# Nanobody design against a ribonuclease P protein

The target is the ribonuclease P protein component from a Rhodothermaceae bacterium.

Target sequence: MGAAPVQRFPRSMRLKRRRLIRSLFDRSNPEVESVVTANIRILYRFVPRSATGTDAPVQVGFAPGRCRNAVQRNRLRRCMREAWRTHQYLINPKNFPSAESLILMILVRSPKHVEKLSKDIVQAMRSLSNRLNRYQEGVTSGP

Starting nanobody, numbered sequentially along the chain: QVQLVESGGGLVQPGRSLRLSCAASGYIFRVNGMAWYRQAPGKQRELVASIKLDGTTYYADSVKGRFTISRDNGKNTVYLQMNSLKPEDTAVYYCNVGSFRYWGQGTQVTVSS

The two are predicted to dock like this:
């Protein structure tokens, strides 16, 4: 915990509504965007906050992909959740439209050693953070 | 603060082409994909084409092969090139920034002899 505040991941931040989850996997949905690393994809979109059933500005779900057994799948899901929990500060909701929430799914593209998977998740979260915060840093700063 | 301005609509004969443009504010353009919808009289608005931030496109079956969506990041503009226009393409065409629920005012496209 160094000097960082307590990193919480309450139920209100968990993406559970099936309709919203399905919308993230609809290839034709123009509202869905993604960031990709070697082993991780994050699918995301903004939705009306009222559609989430909570007042949380961000909701996240985890898809560890196909695994040999439930033990491995649960271990991967825990790893993914912990990586999100400890780095969620990267996603700053202050720039979101006031009535919108960000929903996202973190997907494993290739099952890998859990340790490498955490680094890929954090890299994907940094890419997402940069995309979402770029407007605040000035868009015309050029190369 | 969000502005979407469509242009390029008009009256054309079947088989001709039109190019629609949608200018958007810089923030909206950079954090969102863009889409074109259309609404014919008495019908519901339908998705025509979309383009994501990475350039990935989607087209409705009715326009695939005839319409092309593109974006110019330097001009904060999305385009819809409409070739081989048919009478059934007659509609008001709307530009949309999906996740933020913003719509332009629409531009009329009429394909008629």
């Amino acid at each position: 915990m160094g000097a960082a505040p307590v990193q919480r991941f309450p139920r209100s931040m968990r993406l559970k509504r099936r309709r919203l989850i399905r919308s993230l996997f609809d290839r034709s949905n123009p509202e869905v965007e993604s960031v990709v690393t070697a082993n991780i994809r994050i699918l995301y979109r903004f939705v009306p906050r009222s559609a989430t059933g909570t007042d949380a500005p961000v909701q996240v779900g985890f898809a560890p992909g196909r695994c040999r057994n439930a033990v491995q799948r649960n271990r991967l899901r825990r790893c993914m959740r912990e990586a999100w929990r400890t780095h969620q500060y990267l996603i700053n909701p202050k720039n979101f439209p006031s009535a919108e929430s960000l929903i996202l799914m973190i997907l494993v593209r290739s099952p890998k050693h859990v340790e490498k998977l955490s680094k890929d998740i954090v890299q994907a979260m940094r890419s997402l953070s940069n995309r979402l915060n770029r407007y605040q840093e000035g868009v015309t700063s050029g190369p | 603060q969000v502005q979407l301005v469509e242009s390029g609509g008009g009256l054309v004969q079947p088989g001709r082409s039109l190019r629609l443009s949608c200018a958007a504010s810089g923030y909206i353009f950079r954090v969102n994909g863009m889409a074109w919808y259309r609404q014919a009289p008495g019908k519901q608005r339908e998705l025509v084409a979309s383009i994501k931030l990475d350039g990935t496109t989607y087209y409705a079956d009715s326009v695939k092969g005839r319409f092309t969506i593109s974006r110019d990041n330097g001009k904060n503009t999305v385009y819809l090139q409409m070739n081989s226009l048919k009478p059934e393409d007659t509609a008001v065409y709307y530009c949309n920034v999906g996740s933020f629920r913003y719509w332009g005012q629409g531009t009329q496209v009429t394909v008629s002899s």

All structures and binding changes here are computed rather than measured, and reflect how a predictive model judges each variant's interface.

## Single positions across the three CDRs

G98E, in the binder's CDR3, has a strongly negative predicted effect. The glycine only grazes target E31, and with glutamate the nanobody has no reliable placement. Putting a second negative charge beside E31 is a plausible cause. The starting design remains the current lead.

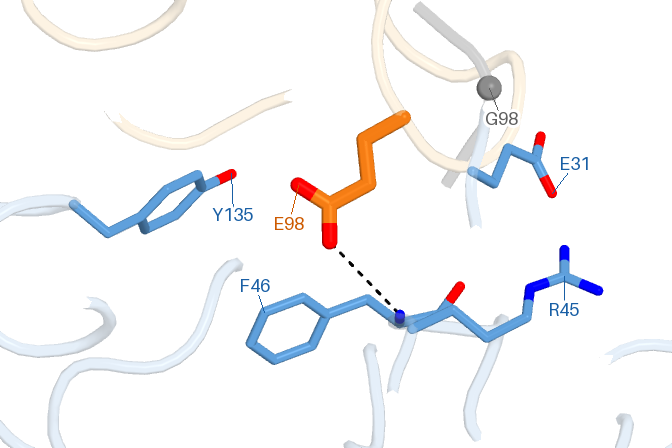
G98E near target E31, R45, F46 and Y135, with the old residue in gray, the new one in orange and target residues in blue. Only one of the repeated predictions is pictured each time, with dashes for its possible hydrogen bonds; the discussion ignores those that don't recur across predictions.

With K52Y in CDR2, predicted binding is greatly reduced. The lysine donates a hydrogen bond to the backbone of target V32, whereas the tyrosine design finds no convincing fit. A rigid ring probably cannot reproduce the reach of the flexible, positively charged lysine.

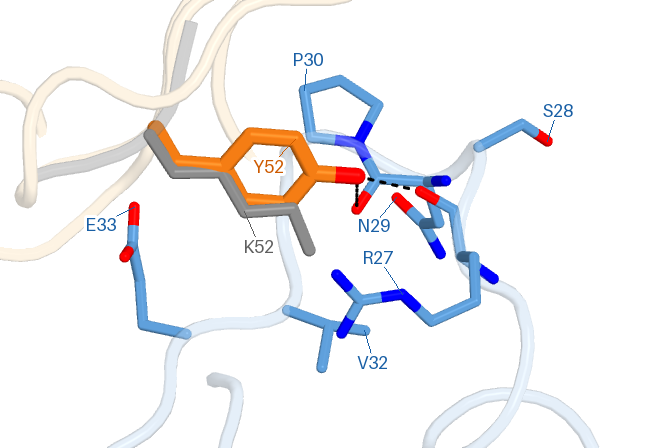
K52Y beside target R27 to P30, V32 and E33.

The CDR1 mutation V31W reduces predicted binding. Valine makes marginal contact with target R131, and tryptophan leaves the binding mode uncertain. There may be too little room for an indole against this target helix.

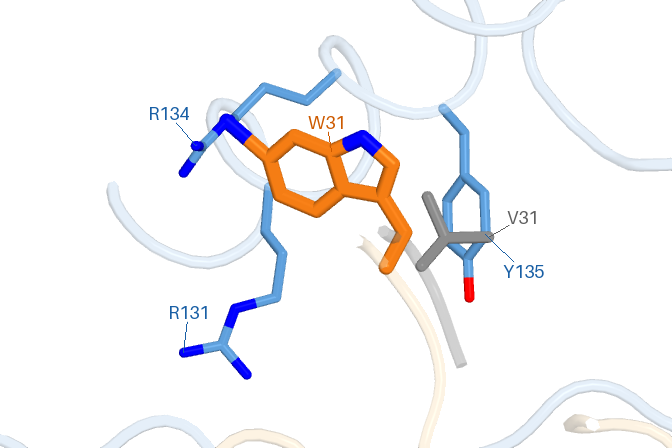
V31W with target R131, R134 and Y135.

R30T, also in CDR1, leaves predicted binding essentially unchanged. A faint contact with target V139 gives way to equally faint ones with R131 and R134, suggesting that neither side chain contributes much. The mutation is not carried forward.

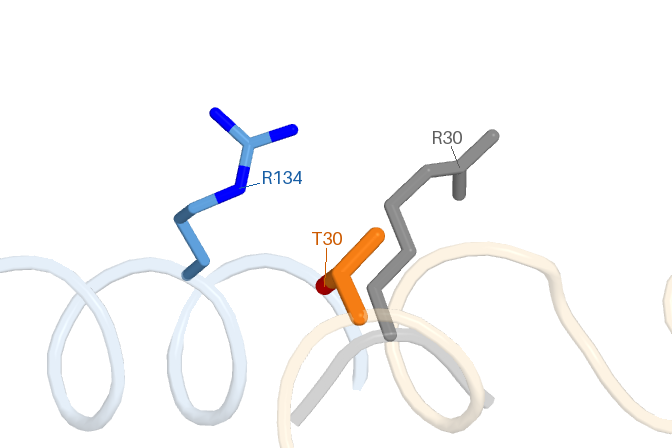
R30T near target R134, with the old binder overlaid on the new pose.

For F100Y in CDR3, the predicted effect is negative. The phenylalanine has no consistent target partner, yet adding a hydroxyl makes the docking unreliable. The contacts do not explain this loss.

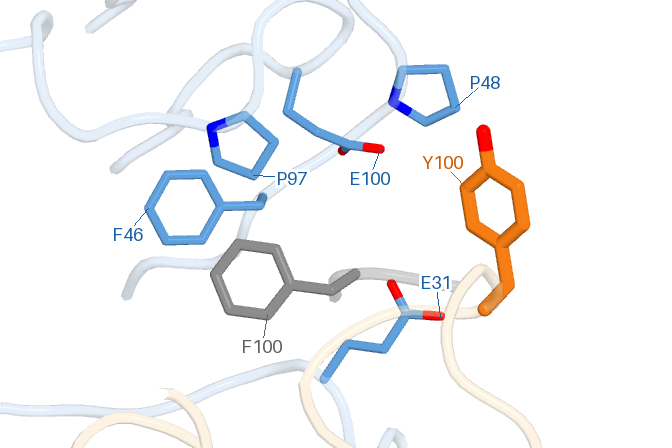
F100Y overlaid on the earlier pose, among target E31, F46, P48, P97 and E100.

## CDR2 and the target loop around P30

S50R sharply reduces predicted binding. The small serine rests against target P30, and the arginine design has no dependable pose. A long, charged side chain likely fits poorly where the target loop comes so close.

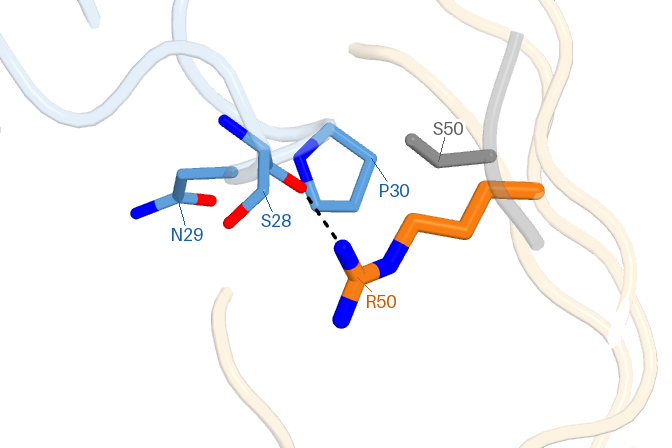
S50R beside target S28, N29 and P30.

The predicted effect of K52D is strongly negative. The model no longer settles on a complex that would preserve the hydrogen bond to target V32. Aspartate cannot donate that bond and may be repelled by target E33. Together with K52Y, this suggests a need for lysine's reach and amino group.

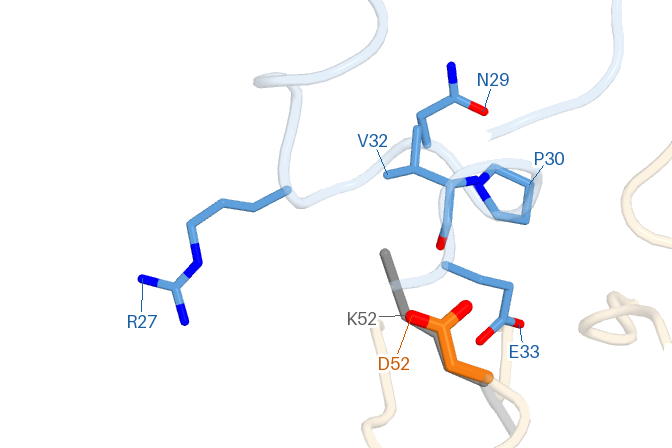
K52D overlaid on the earlier pose, with target R27, N29, P30, V32 and E33.

## CDR contacts from target S28 to the Y135 helix

G33T/L53T/Y58D, spanning CDR1 and CDR2, greatly reduces predicted binding. In the current lead, binder G33 and L53 hydrogen-bond through their backbones to target E33. L53 also lies against target E33 and R131, and Y58 against target S28. The new design cannot be placed with confidence. Crowding at position 33 or lost packing at the other two could be responsible, but these effects cannot be separated.

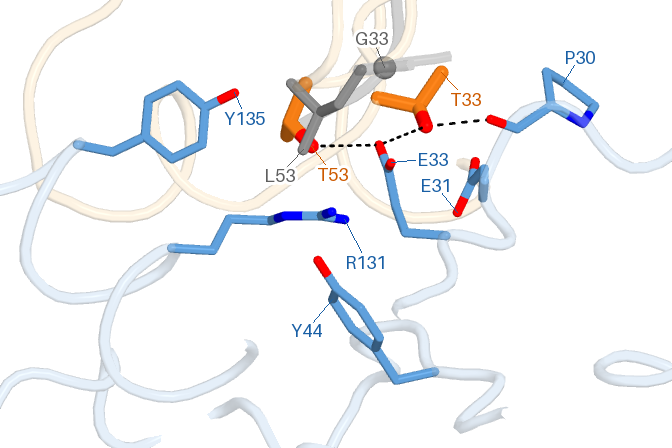
G33T and L53T with target P30, E31, E33, Y44, R131 and Y135.

With Y27E/A35W/L53K in the same two CDRs, predicted binding falls steeply. Binder Y27 originally touches target Y135, A35 touches P30, and L53 touches E33 and R131; afterwards no clear binding mode remains. Two packing residues become charged and a small one becomes bulky, and any of these changes could disrupt the fit.

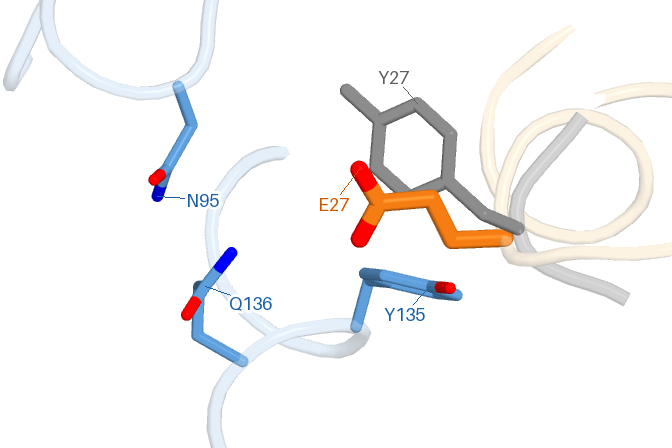
Y27E overlaid on the earlier pose, near target N95, Y135 and Q136.

F29L/G98F/S99P, in CDR1 and CDR3, improves predicted binding and becomes the current lead. Where F29 had no stable contact, L29 meets target Y135 and G138. Positions 98 and 99 previously only skimmed the surface. Now F98 covers target P30 and E31, while P99 nestles against target F46, P97 and Y135.

The nanobody also shifts. Binder Y27 loses its packing on target Y135, G33 loses its bond to target E33, and R30 approaches the like-charged target R134. The added nonpolar contact appears to outweigh these costs, although the gain belongs to the three mutations as a set.

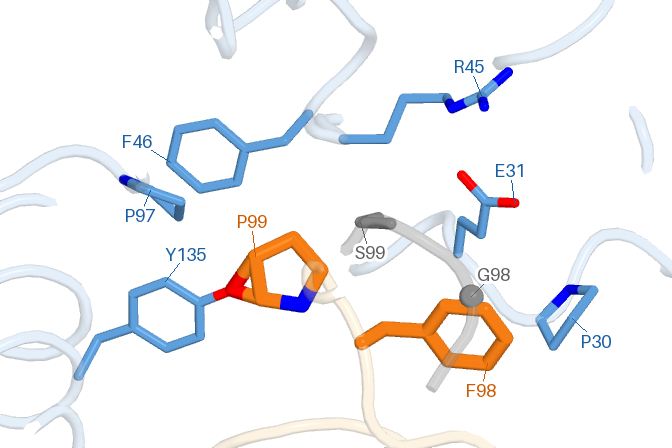
G98F and S99P with target P30, E31, R45, F46, P97 and Y135.

N32R/L53I/R101P changes one residue in each CDR, and its predicted effect is strongly negative. In the current lead, binder N32 hydrogen-bonds to and leans on target Y135, and L53 contacts target E33 and R131. Binder R101, though close to the positive target R45, forms salt bridges with target E31 and E100 and a hydrogen bond to the F46 backbone. The mutant has no trustworthy placement. Proline cannot replace those arginine interactions, making R101P a reasonable suspect, but it is not tested alone.

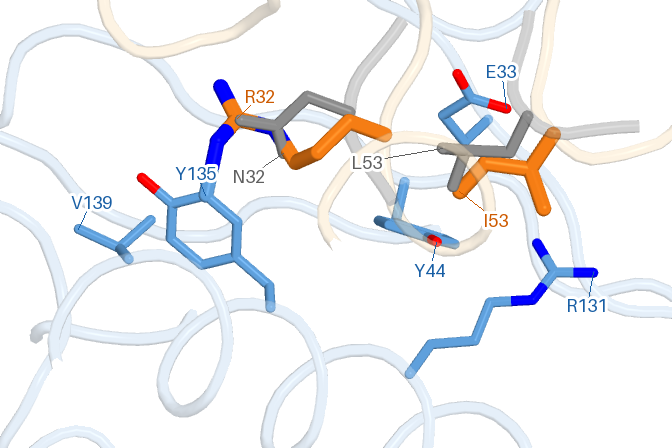
N32R and L53I with target E33, Y44, R131, Y135 and V139.

## CDR3 and the target patch at F46

Predicted binding is much reduced by P99A. Proline's contacts with target F46, P97 and Y135 are replaced by packing and a backbone hydrogen bond at target E31. The nanobody moves, restoring the bond from binder G33 to target E33 but pulling framework L47 off target P30. The proline ring probably both fills the nonpolar patch and holds CDR3 in shape, which the new hydrogen bonds do not make up for. P99 stays.

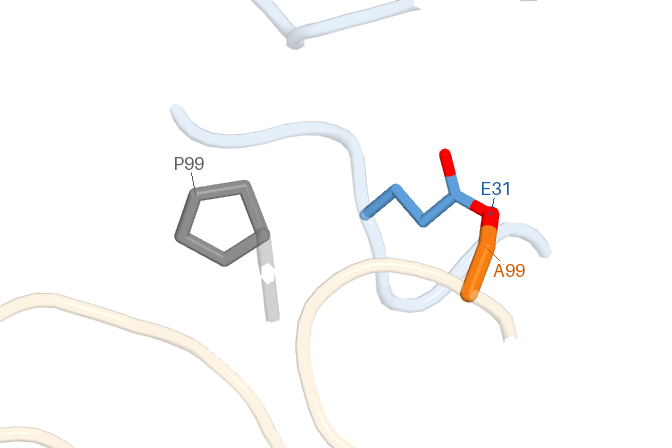
P99A beside target E31, with the old binder overlaid on the new pose.

## CDR1 and CDR2 along the target helix and loops

I28T, in CDR1, has a positive predicted effect and joins the current lead. The main-chain hydrogen bond between I28 and target V139 disappears, and threonine only brushes target G138. However, binder G26 gains a main-chain bond with target T140. The benefit may therefore come from how CDR1 lines up with the end of the helix, more than from the threonine side chain's own contacts.

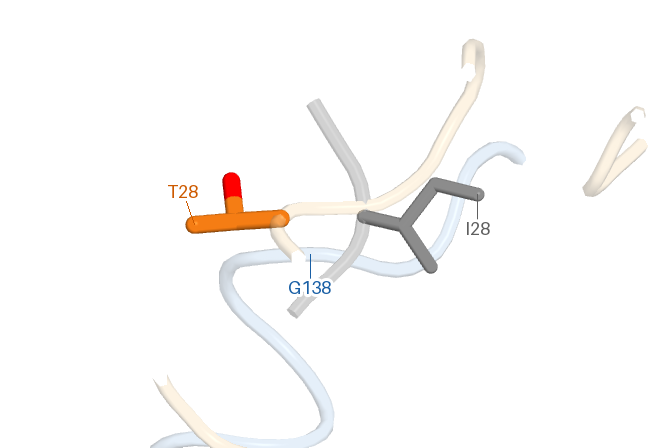
I28T near target G138, with the old binder overlaid on the new pose.

On its own, L53I in CDR2 improves predicted binding and is carried forward. Isoleucine keeps the backbone hydrogen bond to target E33 and the packing against E33 and R131, and also reaches target Y135. Branching closer to the backbone seems to suit this surface. The earlier loss with N32R/L53I/R101P thus more likely comes from the other two mutations, although that design also lacked I28T.

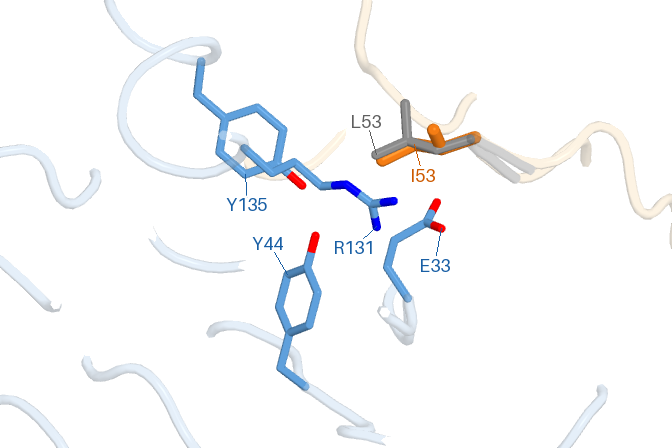
L53I with target E33, Y44, R131 and Y135.

For S50A in CDR2, the predicted effect is strongly negative. Alanine still touches target P30, as serine does, but the nanobody repositions. Binder Y27 loses the hydrogen bond and packing it makes with target Y135 in the current lead, and V31 parts from target R134. Since arginine is also disfavored here, a side chain that is both small and polar may be needed. The local contacts do not show why removing a hydroxyl has such distant effects.

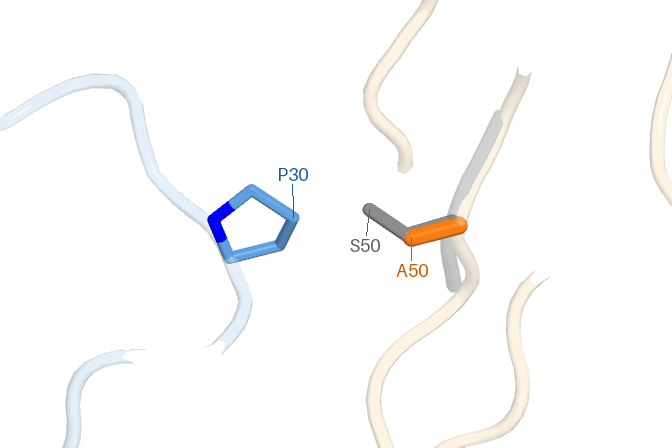
S50A beside target P30, with the old binder overlaid on the new pose.

## The whole interface

The best design overall is I28T/F29L/L53I/G98F/S99P, with a confidently modelled interface and greatly improved predicted binding over the start.

Final nanobody sequence: QVQLVESGGGLVQPGRSLRLSCAASGYTLRVNGMAWYRQAPGKQRELVASIKIDGTTYYADSVKGRFTISRDNGKNTVYLQMNSLKPEDTAVYYCNVFPFRYWGQGTQVTVSS

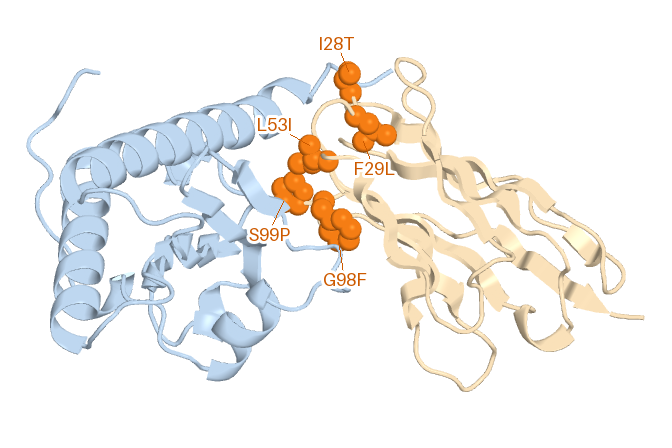
The final complex, with the target in pale blue, the binder in pale orange and side chains that differ from the start as orange spheres.

The predictions favor a binder that surrounds target P30 with A35, L47, S50 and F98, while Y58 rests on target S28. Position 50 is best left as a small, polar serine, and position 52 as a lysine that donates hydrogen bonds to the backbone of target N29 and V32.

In CDR3, they favor a proline at 99 against target F46, P97 and Y135, accompanied by an aromatic residue at 98 and an arginine at 101 that pairs with target E31 and E100. Along the target helix, the preferred arrangement gathers binder Y27, V31 and a branched, nonpolar I53 around Y135. With threonine at 28, the final model also pairs the backbones of binder G26 and T28 with target T140 and G138.

The predictions argue against acidic residues at binder positions 52 and 98, bulky replacements at 31, 50 and 52, and tyrosine at 100. They also disfavor trimming S50 or P99 to alanine, since both small changes shift the whole nanobody and greatly reduce predicted binding.